Designing a minibinder against a bacterial DUF1858 domain-containing protein

Target sequence: MTVSTKISKDTTIEEITENHPQLIKPLKKYGIKCIACGEPVWGTIEDNAKNKGIENIDEIVVSLNNILGEE

Starting binder: PNFVKTYLYAIDAYPEDPEIYLRFLRYAENAPYLSEEILKAIERMMLTLSQEFDVDEEVFELYKKVRKREFTKEDIRRLIRIVRRIIRRLQ

A model of the two together, with the target as the first chain:
């Protein structure tokens, strides 16, 4: 089964801010800050999750794609 | 000295303080025109706003407008109303 995926753990934070800004707040709730100094942080969702010691990135990505699929 | 940069630095230092967003938006509302510098700053402010507060579809609509440079003083007034609602909810 293939989940309809618009993003993956390899998606950059810049792409999130440009194309999926509704995910910015959910990512912060998971502990992944997208914005520093008014600009997207560098790197992918996975890069930033690892920097924060977050280990459930696959579950987070599924949740984010579910948010995108709902509307 | 650059007032736009000063407001952006303040937002970066105190991103959860919605009063600073309101002050910047009023500065932009009163500017003689919406320069590229002001429009870039509004764009950056809206990203931080979207991270720090619960915002809805109106904010995302306005973000698309500023990215396309189709942003007007009336759109600033819409943002001011949104930020005022955020301030009221925090009181």
């Amino acid at each position: 089964m293939t989940v309809s995926t618009k993003i993956s753990k390899d998606t950059t934070i810049e792409e999130i801010t440009e194309n999926h800004p509704q995910l910015i707040k959910p990512l912060k709730k998971y502990g992944i800050k997208c914005i520093a100094c008014g600009e997207p942080v560098w790197g992918t969702i996975e890069d930033n999750a690892k920097n924060k010691g977050i280990e459930n990135i696959d579950e987070i990505v599924v949740s984010l794609n579910n948010i995108l699929g709902e509307e | 000295p650059n007032f736009v940069k000063t407001y952006l630095y303040a937002i970066d230092a105190y991103p959860e303080d919605p009063e600073i967003y309101l002050r910047f938006l009023r500065y932009a509302e009163n500017a003689p025109y919406l320069s590229e510098e002001i429009l870039k700053a509004i764009e950056r402010m809206m990203l931080t706003l979207s991270q720090e507060f619960d915002v809805d579809e109106e904010v995302f609509e306005l973000y698309k407008k500023v990215r396309k440079r189709e942003f007007t003083k009336e759109d600033i007034r819409r943002l001011i109303r949104i930020v005022r609602r955020i301030i009221r909810r925090l009181q």

All structures and outcomes described here are computed predictions, and none comes from an experiment.

What happens with E52L, in the binder's third helix? The edit is predicted to weaken binding, so the starting design remains the running best. Binder Glu52 forms a salt bridge with target Lys28 and a backbone hydrogen bond to target Lys25. With leucine, the binder has no reliable placement. Losing a negative charge beside these lysines is a plausible cause.

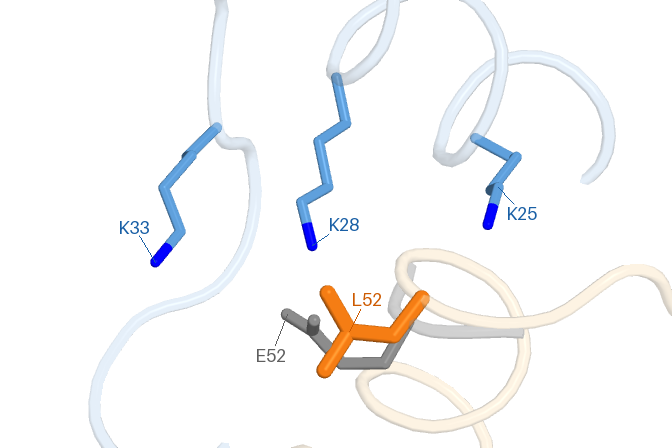
E52L is overlaid on the earlier pose near target Lys25, Lys28 and Lys33, with the old side chain gray, the new one orange and target residues blue. Here and below, any dashes link polar atoms that lie close in one sampled model; the description keeps to bonds found in a majority of the models.

How does D54Q, in a binder loop, compare? Predicted binding is essentially unchanged, and the edit is not kept. Binder Asp54 only grazes target Lys25 and Lys29, while glutamine makes no lasting contact and the binder adopts a different pose. The aspartate seems to contribute little at this stage.

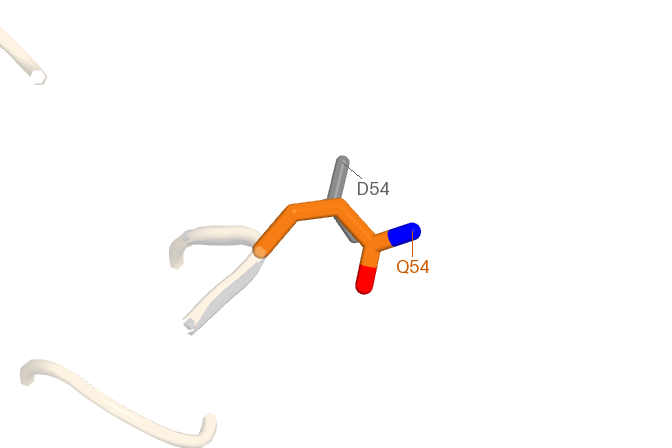
D54Q is shown with the old binder overlaid on the new pose and no target residue near enough to draw.

What does D12G do in the binder's first helix? It comes out ahead in the prediction and becomes the running best. Binder Asp12 rests against target Cys37, whereas glycine only brushes Cys37 and Gly38. Binder Arg44 also loses its hydrogen bond to the Cys37 backbone and its contact with Gly38. Lost contacts do not explain a gain, but a carboxylate may be costly to hold against this target loop, which also carries the acidic Glu39.

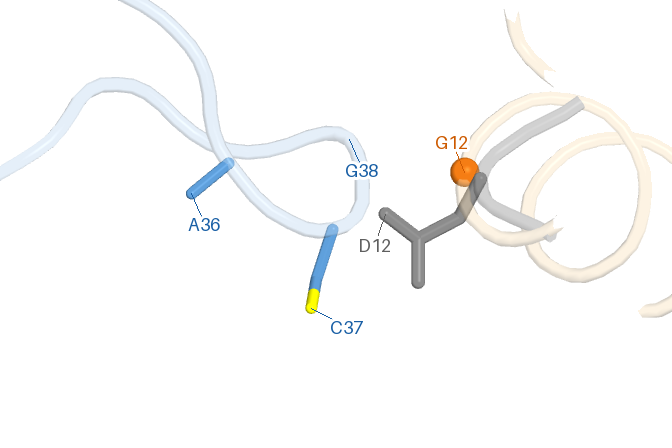
D12G is shown with target Ala36, Cys37 and Gly38.

With Gly12 in place, what follows from R44Y in the third helix? Predicted affinity stays about level, and arginine is retained. Binder Arg44 pairs with target Glu39, while tyrosine lies against target Ile35 and Pro40. Elsewhere, binder Ser50 meets target Ile24 and binder Asp54 pairs with target Lys25, but binder Gln51 leaves target Ile35 and binder Tyr63 leaves target Thr17. These gains and losses appear to cancel.

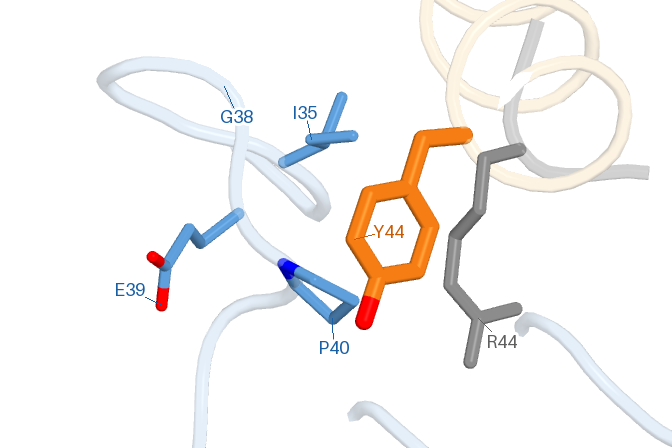
R44Y is shown with target Ile35, Gly38, Glu39 and Pro40.

How do L47I and S50F fare together in the third helix? Predicted binding is improved, and both edits join Gly12 in the running best. Binder Ile47 touches target Thr17 and Ile35, as leucine does. Binder Ser50 hardly reaches target Ile24 and Lys25, but phenylalanine settles against Pro21 and Ile24.

Meanwhile, binder Arg44 gains contact with target Ile35 and a hydrogen bond to the Gly38 backbone, binder Asp54 pairs with target Lys25, and binder Gln51 loses its packing against Ile35. Covering a nonpolar patch with an aromatic ring is an appealing explanation, though this step cannot separate the two edits.

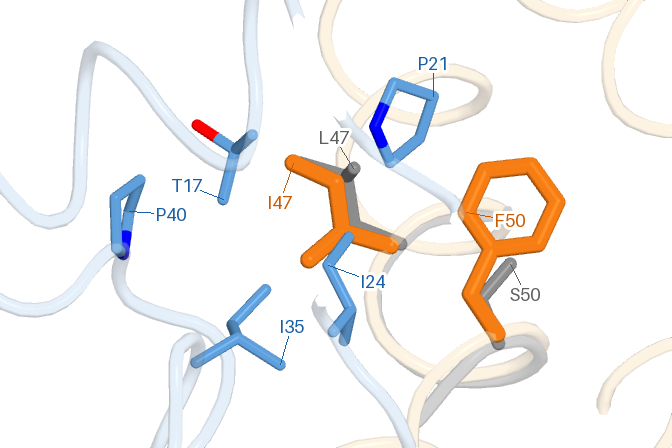
L47I and S50F are shown with target Thr17, Pro21, Ile24, Ile35 and Pro40.

What is the effect of F60Y, in the binder's fourth helix? The prediction shows no real change, and Phe60 stays. Either ring sits against target Pro21 and Gln22, so the added hydroxyl seems neither useful nor obstructive.

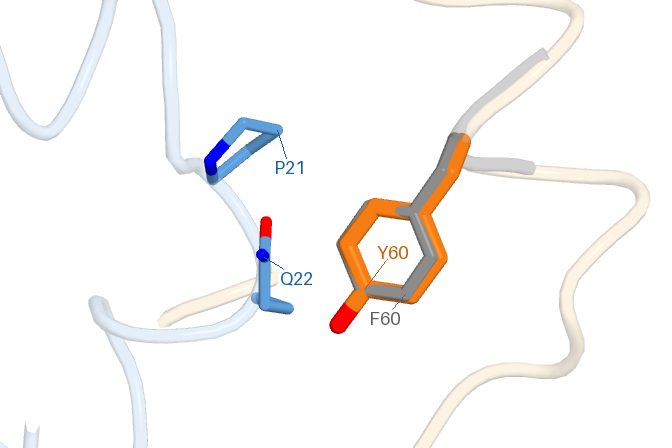
F60Y is shown with target Pro21 and Gln22.

What if F50R in the third helix is combined with Y63K in the fourth? Predicted affinity is much lower, and neither edit is kept. In the running best, binder Phe50 covers target Pro21 and Ile24, while binder Tyr63 touches target Thr17 and Pro21 and hydrogen bonds to the Thr17 backbone. The variant finds no dependable pose. Flexible, positive side chains probably replace these rings poorly on a partly nonpolar surface near target Lys25, but the blame cannot be divided.

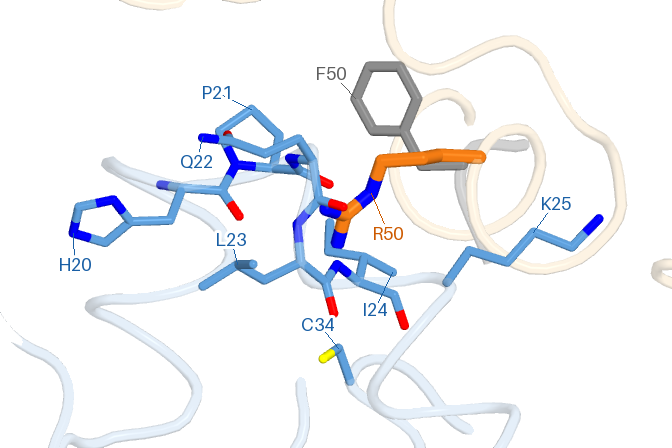
F50R is overlaid on the earlier pose with target His20, Pro21, Gln22, Leu23, Ile24, Lys25 and Cys34.

Where do F53L, in a binder loop, and F60L, in the fourth helix, leave the design? It comes out behind in the prediction, so both phenylalanines remain. Binder residue 53 only skims target Lys25 in either form, and binder Leu60 still reaches target Pro21 and Gln22. However, binder Phe50 loses target Pro21, and binder Asp54 loses its salt bridge to Lys25. One or both rings may help position their neighbors.

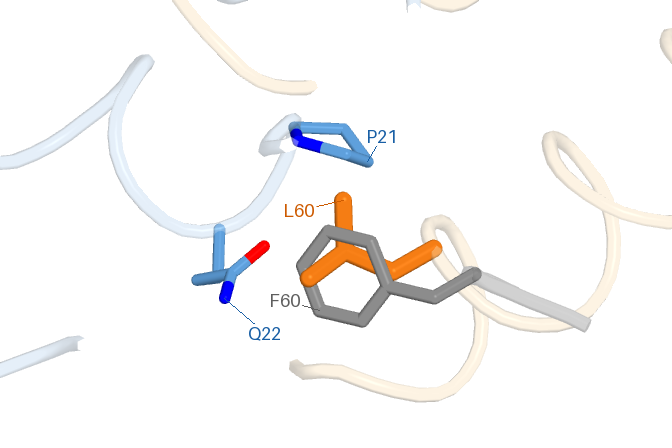
F60L is shown with target Pro21 and Gln22.

What comes of pairing G12D in the first helix with F60Y in the fourth? The pair is computed to be unfavorable and is set aside. Binder Tyr60 keeps the contacts with target Pro21 and Gln22. Unlike glycine, the restored binder Asp12 presses against target Cys37 and hydrogen bonds to its backbone. Since F60Y alone is neutral, aspartate is the likely cause, in agreement with the D12G step. Its hydrogen bond may not repay the cost of shedding water from a charged group.

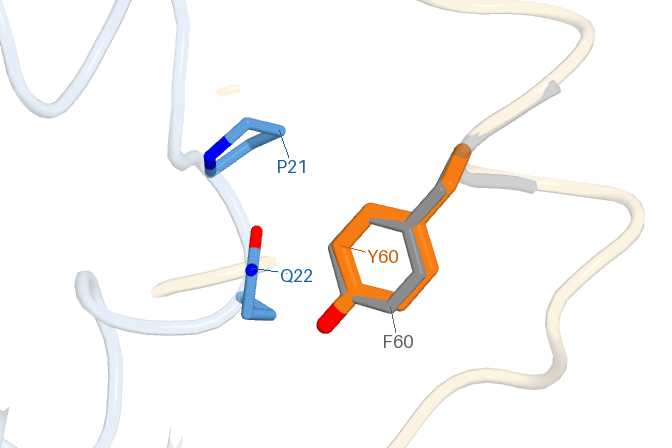
F60Y is shown with target Pro21 and Gln22.

How does the binder respond to T48V in the third helix with Y63Q in the fourth? Predicted binding is sharply reduced, and the running best stands. Binder Val48 makes fuller contact with target Ile35 than threonine does. Binder Gln63 preserves the hydrogen bond to the target Thr17 backbone but lacks tyrosine's packing against Thr17 and Pro21. That lost surface could matter, although either edit might contribute.

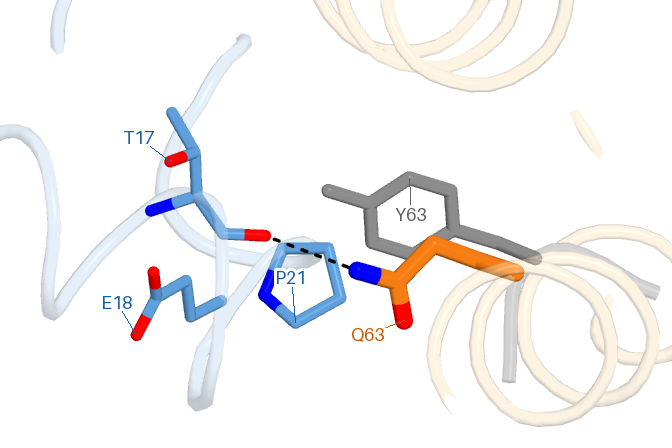
Y63Q is shown with target Thr17, Glu18 and Pro21.

What does T48V do alone? It is predicted to weaken binding, less severely than the pair, and is dropped. Binder Val48 again nestles against target Ile35, and binder Arg67 gains a hydrogen bond to the target Glu18 backbone. These contacts do not account for the decline. The comparison does suggest that Y63Q adds a penalty of its own in the previous step.

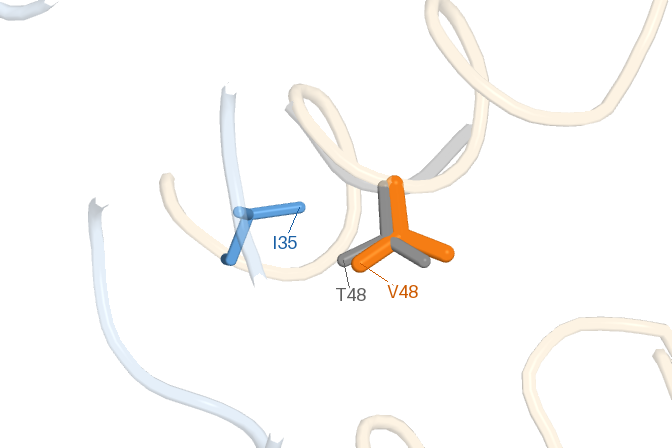
T48V is shown with target Ile35.

What about I47L together with F50R, both in the third helix? This variant falls far behind in the prediction and is discarded. Binder Ile47 contacts target Thr17 and Ile35, and binder Phe50 contacts target Pro21 and Ile24, but the variant has no trustworthy placement. Leucine makes the same contacts as isoleucine in earlier designs, while Arg50 appears in both of the pairs that lose their pose so far. Suspicion therefore falls on arginine, though it is not tested alone.

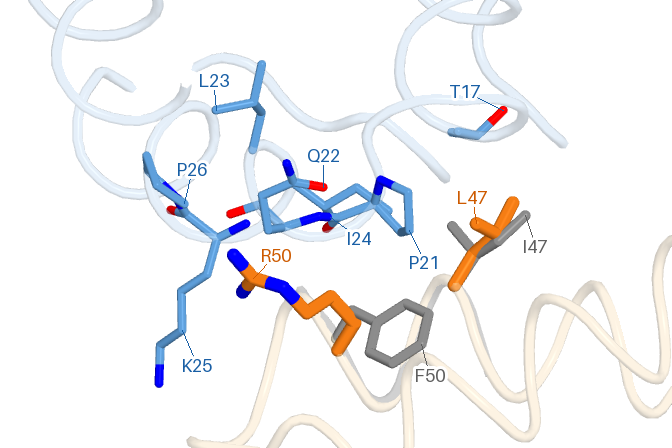
F50R and I47L are overlaid on the earlier pose with target Thr17, Pro21, Gln22, Leu23, Ile24, Lys25 and Pro26.

How does T48A, in the same helix, turn out? Predicted binding is about the same, and threonine stays. Like threonine, binder Ala48 makes only glancing contact with target Ile35. Binder Ile47 picks up target Cys34, while binder Arg44 loses its hydrogen bond to the target Gly38 backbone. The threonine hydroxyl thus seems dispensable, and the residues tolerated here are those that touch Ile35 lightly.

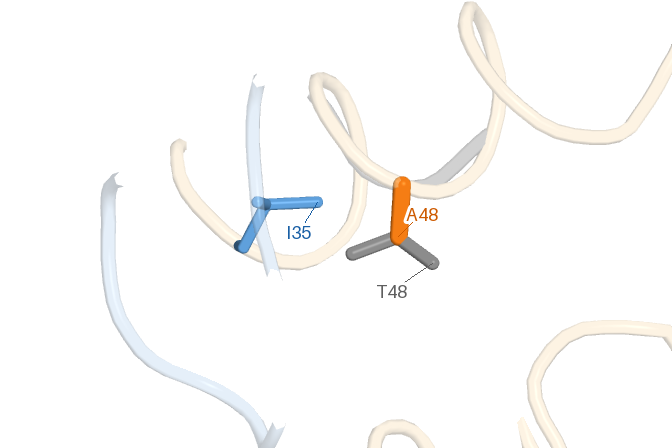
T48A is shown with target Ile35.

What results from R44W with I47L, also in the third helix? Predicted affinity holds roughly steady, and neither edit is adopted. Binder Trp44 lies against target Glu39 and Pro40, giving up arginine's salt bridge, backbone hydrogen bond and Ile35 contact. Binder Leu47 keeps target Thr17 and Ile35, binder Gln51 regains Ile35, and binder Asp54 parts from target Lys25. As with tyrosine, aromatic packing may substitute for arginine's polar bonds. The tolerance of leucine also hints that Phe50 supplies the earlier gain.

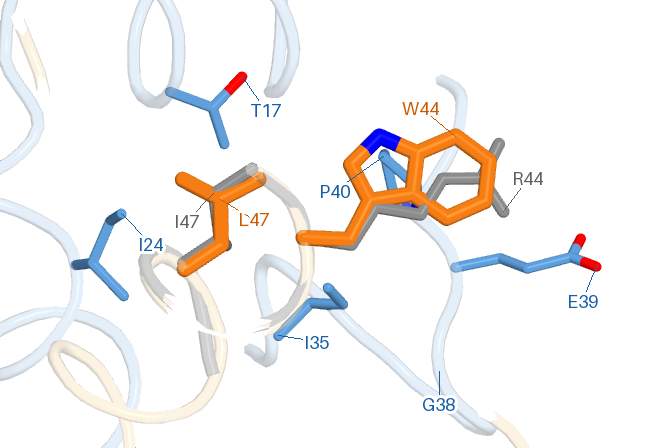
R44W and I47L are shown with target Thr17, Ile24, Ile35, Gly38, Glu39 and Pro40.

How do D54N, in the binder loop, and R67M, in the fourth helix, compare with the running best? They come out about even in the prediction and are not carried forward. Binder Asn54 touches target Lys25 without aspartate's salt bridge, and binder Met67 leans on target Glu18 as arginine does. Neither charge looks essential, unless the effects offset each other.

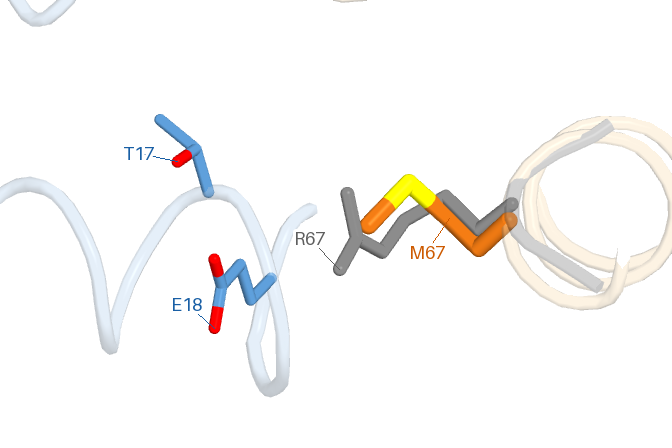
R67M is shown with target Thr17 and Glu18.

What happens when F60Y is joined by K65R, both in the fourth helix? Predicted binding is again unchanged, and the running best is retained. Binder Tyr60 still meets target Pro21 and Gln22, and neither lysine nor arginine at binder position 65 engages the target steadily. A conservative swap at a noncontacting position would be expected to matter little.

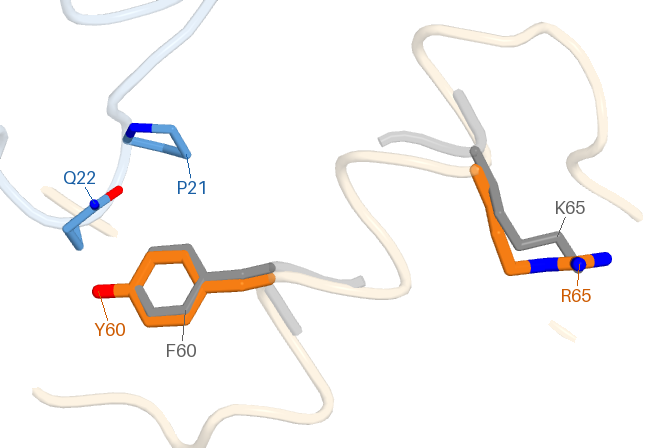
F60Y and K65R are shown with target Pro21 and Gln22.

The best design overall carries D12G, L47I and S50F. It comes out far ahead of the start in the prediction, with a confidently modelled interface.

Final binder: PNFVKTYLYAIGAYPEDPEIYLRFLRYAENAPYLSEEILKAIERMMITLFQEFDVDEEVFELYKKVRKREFTKEDIRRLIRIVRRIIRRLQ

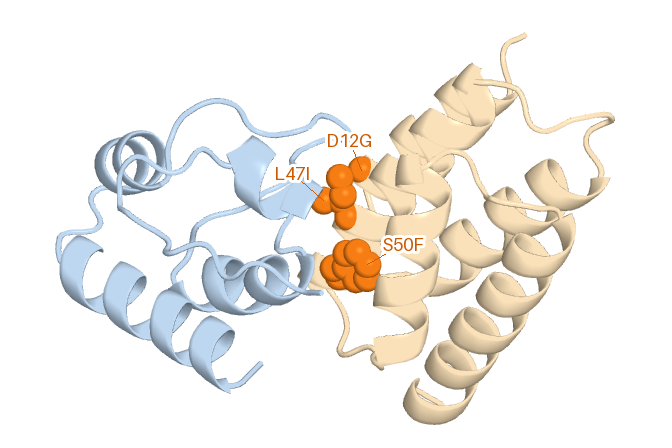
The whole final complex is shown with the target pale blue, the binder pale orange and side chains that differ from the start as orange spheres.

The predictions favor a binder whose third and fourth helices cover the target's nonpolar surface with aromatic rings: Phe50 on target Pro21 and Ile24, Phe or Tyr60 on target Pro21 and Gln22, and Tyr63 on target Thr17 and Pro21. Isoleucine or leucine suits binder position 47, against target Thr17 and Ile35. Binder Glu52 supplies a favored negative charge opposite target Lys28. Binder Gln51 hydrogen bonds to the backbone of target Cys34 and Ile35, although no step tests its importance.

Binder position 44 accepts arginine or a large aromatic near target Glu39 and Pro40, and positions 54, 65 and 67 appear tolerant. The predictions prefer glycine to aspartate at binder position 12, beside target Cys37, and threonine or alanine to valine at 48. They also argue against leucine at 52 and, on the evidence of paired edits, against arginine at 50, lysine or glutamine at 63, and leucine at both 53 and 60.